Researcher: The target, a SUI1 domain-containing protein from Eumetazoa, offers a lysine-rich helix beside strands with exposed polar groups. How does a small helical binder compete with water for such a surface?

The target sequence is: RERESVIHGRASDPFADASKGDDLLPAGTEDYIHIRIQQRNGRKTLTTVQGIADDYDEKKLVKAFKKKFACNGTVIEHPEYGEVIQLQGDQRKNICQFLVEIGLAKDDQLKVHGF

The starting 90-residue minibinder is: GRKARIMDIQMEGMDILDAAQDDPSVSVAEVKGVVRDIVRFLRNLKKLVRKLVKDKRERDDLADFIDDGIDDVQTKAEYWMMRQAEKAAQ

Modeller: Its first helix sets aspartates against the target's lysines, while its third lies along the strands and neighboring loops. All structures and outcomes here are computed, and only experiments could confirm them.

Researcher: What does D68Y do in the binder's third helix?

Modeller: It is predicted to destabilize the complex. Binder Asp68 forms a salt bridge with target Lys44 and rests against target Asn72 and Gln88. Tyrosine removes the charge and adds bulk, either of which could hurt, but the variant cannot be placed reliably.

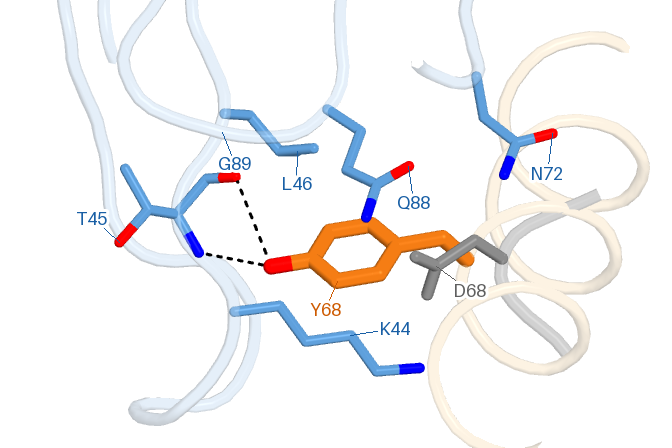
D68Y, with the old side chain gray, the new one orange, and target residues including Lys44, Asn72 and Gln88 blue. The close-ups each come from a single predicted structure, whose polar contacts are dashed; the description keeps to bonds found in a majority of the models.

Researcher: And M11D, A19E and D22E in the first helix?

Modeller: Computed binding stays about level, so the edits are dropped. Binder Asp11 trades methionine's packing against target Lys66 and Lys67 for a salt bridge to Lys66. Neither new glutamate holds a contact, and binder positions 8, 18 and 22 lose salt bridges. Gains and losses may cancel.

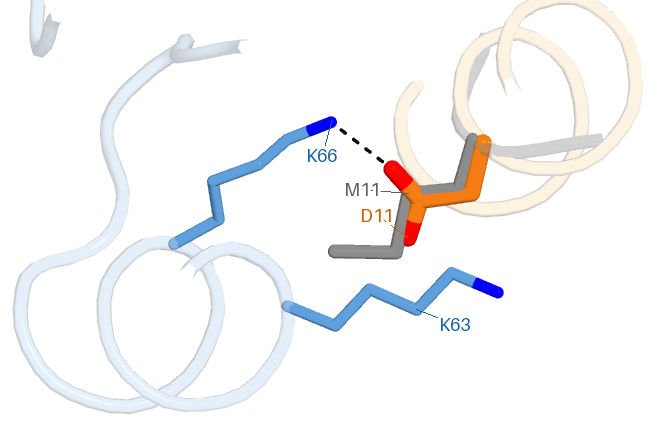
M11D beside target Lys63 and Lys66.

Researcher: What about M82K in the third helix?

Modeller: Predicted stability is essentially unchanged, and methionine stays. Neither side chain makes steady contact with the target here.

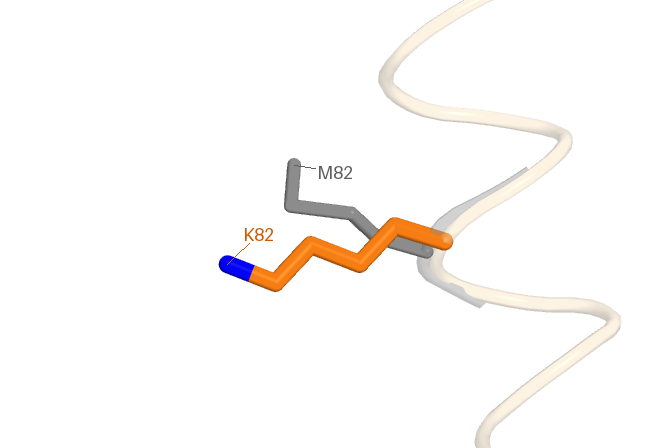
M82K, with no target residue close enough to draw.

Researcher: How do M11Y and D71R fare?

Modeller: Computed binding goes down. Binder Met11 lies against target Lys63, Lys66 and Lys67, and binder Asp71 grazes target Gln88. Tyrosine may crowd the lysines, or arginine may be repelled by this basic surface, but the new arrangement is uncertain.

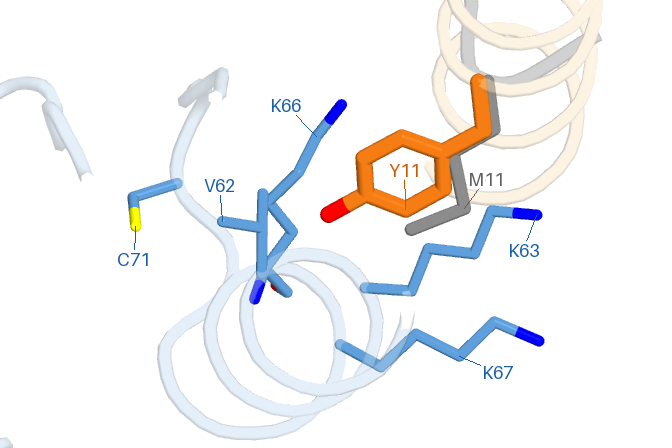
M11Y near target Lys63, Lys66 and Lys67.

Researcher: What follows from K76Q with Y79R?

Modeller: The pair is predicted to destabilize the complex. Binder Lys76 hydrogen-bonds to the backbone of target Val75, and binder Tyr79 covers target Ile76 through Pro79. The variant has no dependable placement, and either loss could matter.

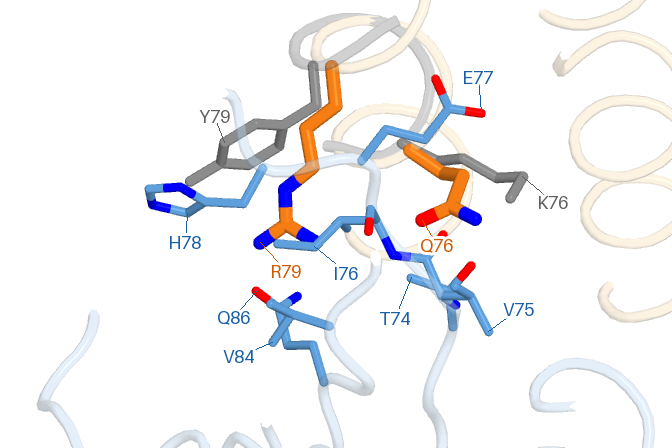
K76Q and Y79R near target Val75, Ile76, Glu77 and His78.

Researcher: And D23N, in a binder loop?

Modeller: Computed binding hardly moves, and the edit is not kept. Neither aspartate nor asparagine engages the target, so this charge appears dispensable.

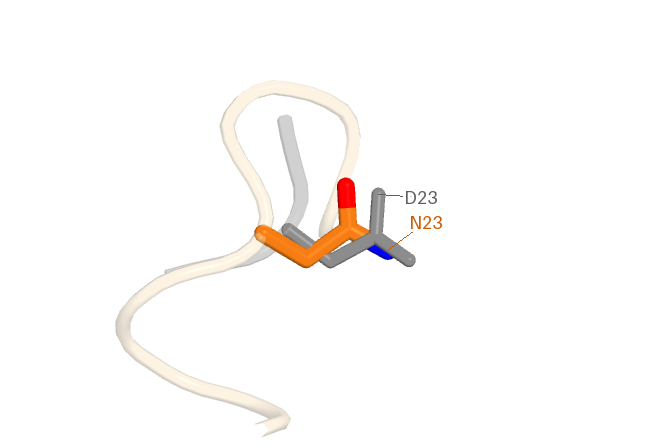
D23N, with no target residue in range.

Researcher: What happens with F65K and D68L?

Modeller: Together they lower computed binding. Binder Phe65 nestles against target Cys71 and Asn72, while binder Asp68 pairs with target Lys44. The new contacts are uncertain, but removing both a ring and an acid plausibly loosens the third helix's hold.

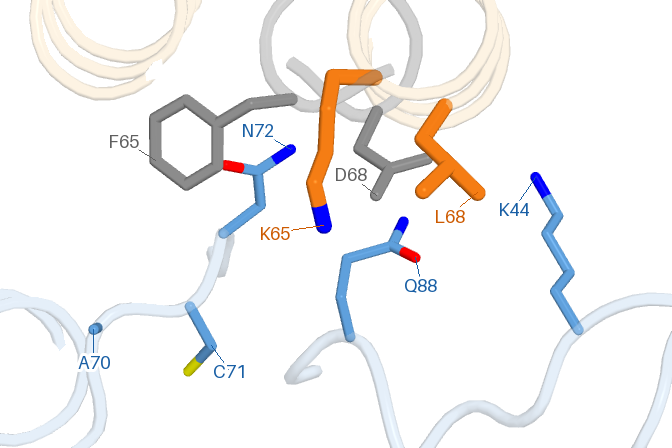
F65K and D68L beside target Lys44, Cys71, Asn72 and Gln88.

Researcher: How about G69Q with Y79E?

Modeller: These edits are predicted to destabilize the complex, leaving no trustworthy geometry. Binder Gly69 just brushes target Asn72, so glutamine may lack room. Binder Glu79 would replace a ring with negative charge near target Glu77.

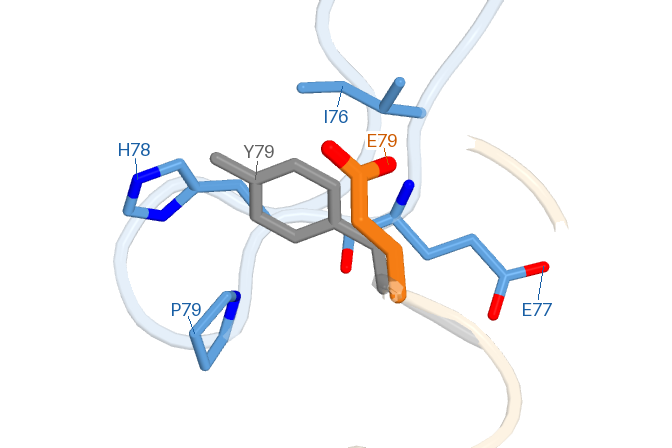
Y79E with target Ile76, Glu77, His78 and Pro79.

Researcher: And Y79R alone?

Modeller: Computed binding goes down. Arginine could in principle pair with target Glu77, but no reliable placement emerges. This isolates binder position 79 and suggests that tyrosine's broad packing matters more than complementary charge.

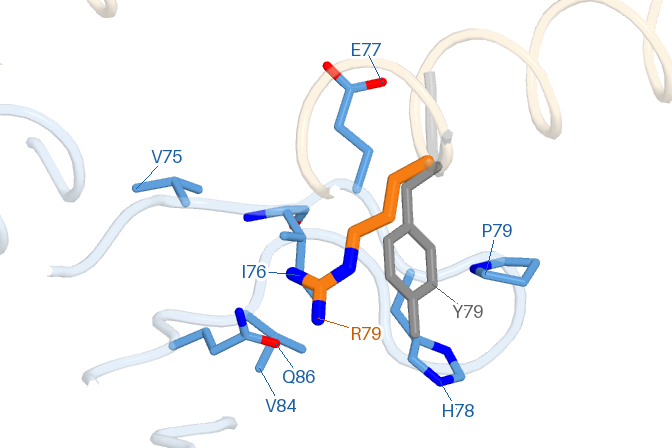
Y79R among target Ile76, Glu77, His78 and Pro79.

Researcher: What does M11D do alongside A63V?

Modeller: The pair is predicted to stabilize the complex, and this design replaces the start as the running best. Binder Asp11 keeps contact with target Lys63 and gains a salt bridge to target Lys66, although binder Asp18 loses its bridge to target Lys59. Binder position 63 has no steady contact either way, so the new charge pair is the likelier cause, though this round cannot separate the edits.

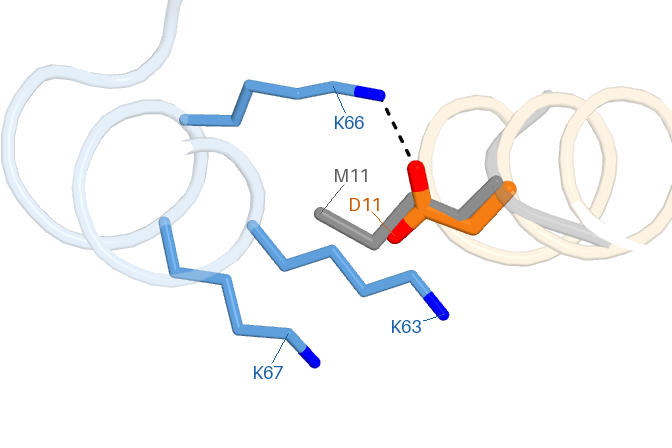
M11D facing target Lys63, Lys66 and Lys67.

Researcher: From there, what about G33K, D72N and R83K?

Modeller: Computed binding falls. Binder Asn72 still rests on target Gly73 and Thr74, but lacks aspartate's hydrogen bonds to the target's Gly73 backbone and Gln88. Binder Lys83 preserves arginine's salt bridge to target Glu77, and binder position 33 makes no contact. The lost bonds may outweigh a new bridge from binder Asp64 to target Lys44.

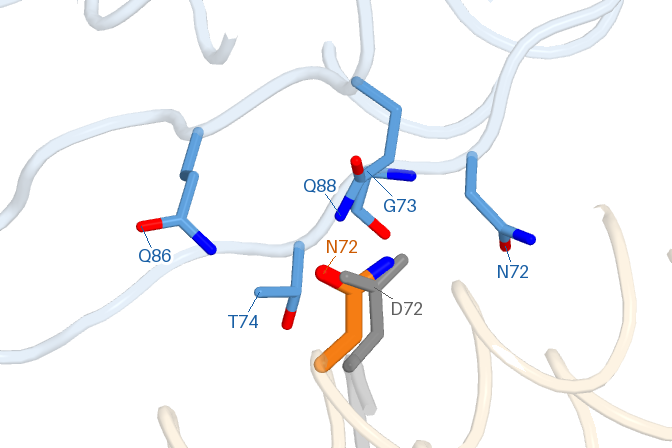
D72N beside target Gly73, Thr74 and Gln88.

Researcher: And D72T with R83K?

Modeller: This too is predicted to destabilize the complex. Threonine keeps the packing and loses the same hydrogen bonds, while lysine again pairs with target Glu77. Binder position 72 seems to need a carboxylate, although both rounds include R83K, which could contribute.

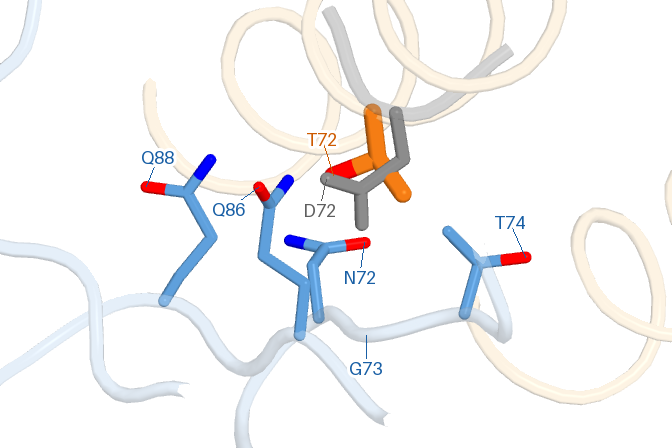
D72T against target Gly73, Thr74 and Gln88.

Researcher: What comes of R43K, K46M and E86L?

Modeller: Computed binding goes up, and all three join the running best. Binder Glu86 scarcely reaches target Pro79, whereas leucine settles against its ring, a sensible nonpolar match. Binder Asp67 also gains a salt bridge to target Lys44, and binder Tyr79 meets target Ile7. The two second-helix edits make no steady contact, but cannot be ruled out as contributors.

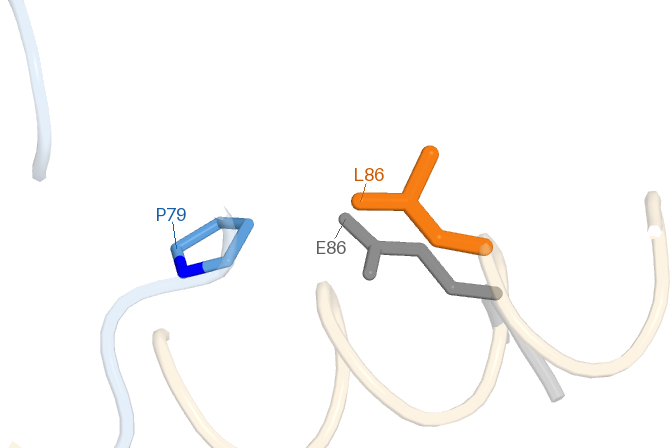
E86L next to target Pro79.

Researcher: How do D68V, G69P and R83E turn out?

Modeller: They are predicted to destabilize the complex greatly. Valine forfeits binder Asp68's salt bridges, now to both target Arg40 and Lys44, and binder Glu83 loses the pairing with target Glu77. Proline still only skims target Asn72 but may distort the helix. The binder shifts, and new salt bridges to target Arg10 and Arg40 apparently fail to compensate.

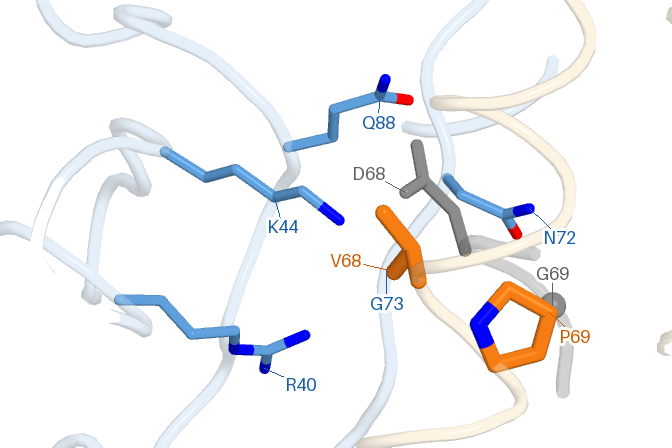
D68V and G69P near target Arg40, Lys44, Asn72 and Gln88.

Researcher: What about D11W?

Modeller: Computed binding drops sharply. Tryptophan cannot replace the salt bridge from binder Asp11 to target Lys66, and the variant has no credible placement. Its bulk may add to the cost.

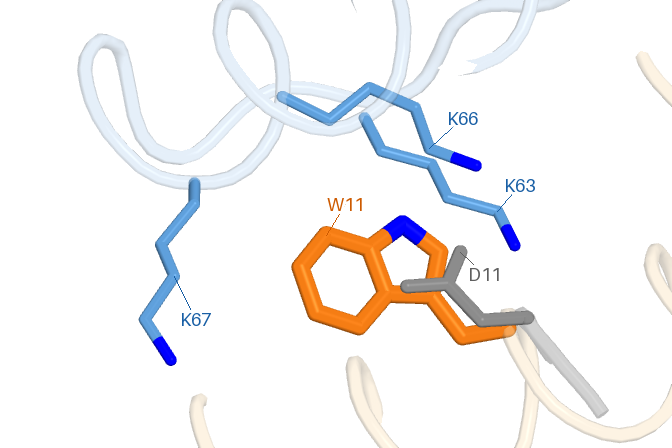
D11W beside target Lys63, Lys66 and Lys67.

Researcher: And the binder edits R40K and Q74E?

Modeller: They are predicted to destabilize the complex. Binder position 40 has no steady contact before or after, and binder position 74 loses only a glancing touch with target Arg3. The contacts do not explain this result.

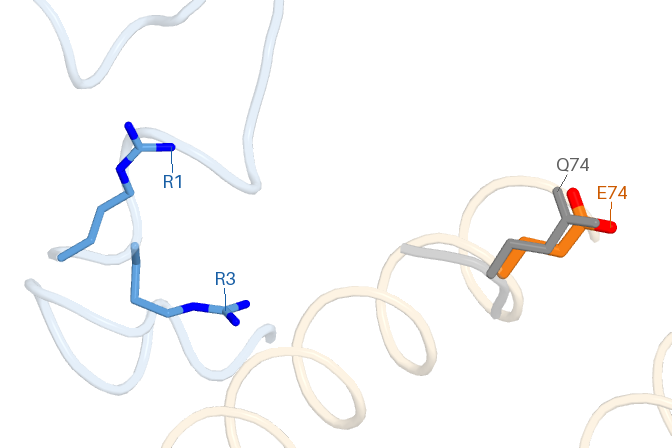
Q74E with target Arg1 and Arg3.

Researcher: What does D11M, restoring the starting residue, do?

Modeller: Computed binding goes down steeply. Methionine lies against target Lys63 and Lys67, but the bridge to target Lys66 disappears. This single edit shows aspartate's predicted advantage here, probably through charge pairing. That fits the tyrosine and tryptophan results, and suggests that companion edits masked its benefit in the second round.

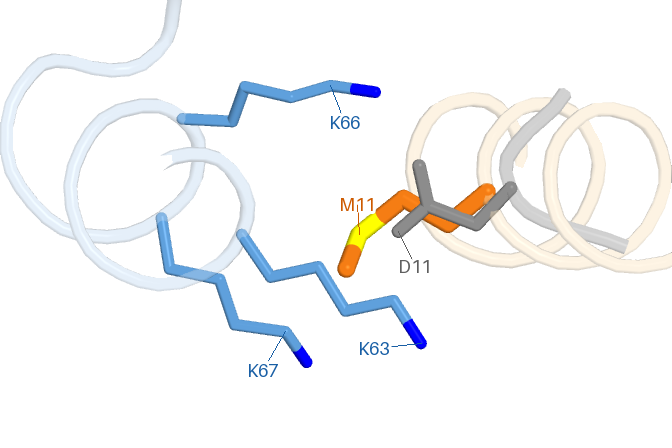
D11M near target Lys63, Lys66 and Lys67.

Researcher: How do F65I and E78S compare?

Modeller: A large destabilization is predicted. Binder Ile65 retains the backbone hydrogen bond to target Asn72 but loses the ring's packing on target Cys71 and Asn72. Binder Ser78 gives up glutamate's contact with target Val6. Either smaller side chain may leave too much surface uncovered.

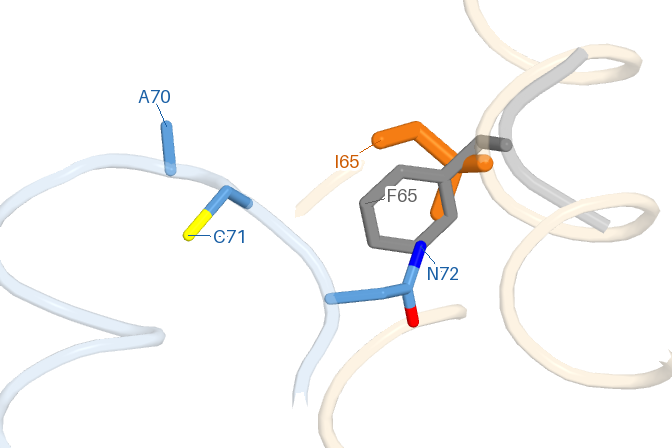
F65I beside target Ala70, Cys71 and Asn72.

Researcher: And D8E in the first helix?

Modeller: Computed binding goes up, and the edit enters the running best. Binder Asp8 no longer holds its initial bridge to target Lys67, and glutamate has no steady partner either, so contacts offer no explanation. Glutamate's greater preference for helices is one possibility.

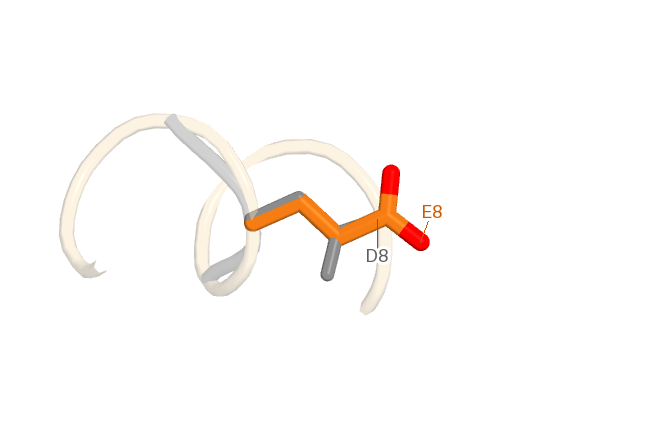
D8E, with no target residue near enough to show.

Researcher: Which design is best overall?

Modeller: The one carrying D8E, M11D, R43K, K46M, A63V and E86L. Its computed binding is far better than the start's, and its interface is confidently predicted.

Its sequence is: GRKARIMEIQDEGMDILDAAQDDPSVSVAEVKGVVRDIVRFLKNLMKLVRKLVKDKRERDDLVDFIDDGIDDVQTKAEYWMMRQALKAAQ

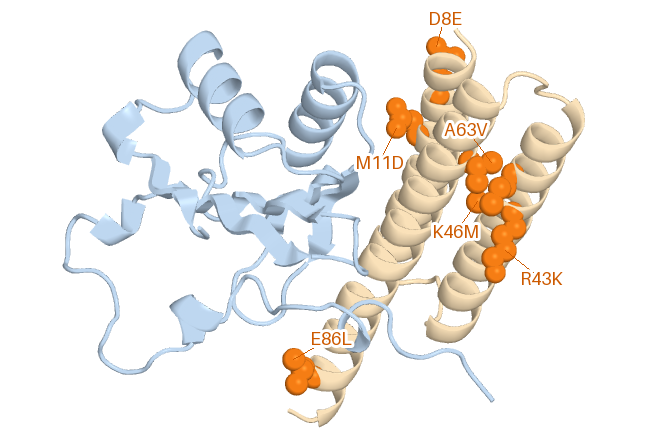
The final complex, with the target pale blue, the binder pale orange and the changed side chains as orange spheres.

Researcher: So what does this target want from a binder?

Modeller: The predictions favor acids facing its basic patches. On the binder's first helix, Asp11 pairs with target Lys66 and has the clearest support, while Asp15, Asp18 and Asp22 meet target Lys63 or Lys59. On the third helix, Asp68 pairs with target Arg40 and Lys44, flanked by binder Asp64, Asp67 and Asp71. Binder Asp72 supplies hydrogen bonds that asparagine and threonine do not.

They also favor aromatic rings at binder positions 65 and 79, the former against target Cys71 and Asn72, the latter along target Ile76 through Pro79. A positive residue at binder position 83 suits target Glu77, and leucine at 86 suits target Pro79. The evidence for positions 65, 72, 83 and 86 comes only from combined edits.

The predictions argue against hydrophobic or aromatic replacements at binder positions 11 and 68 and against charges in place of the rings. More tentatively, they disfavor an acid at 83 and proline within the third helix.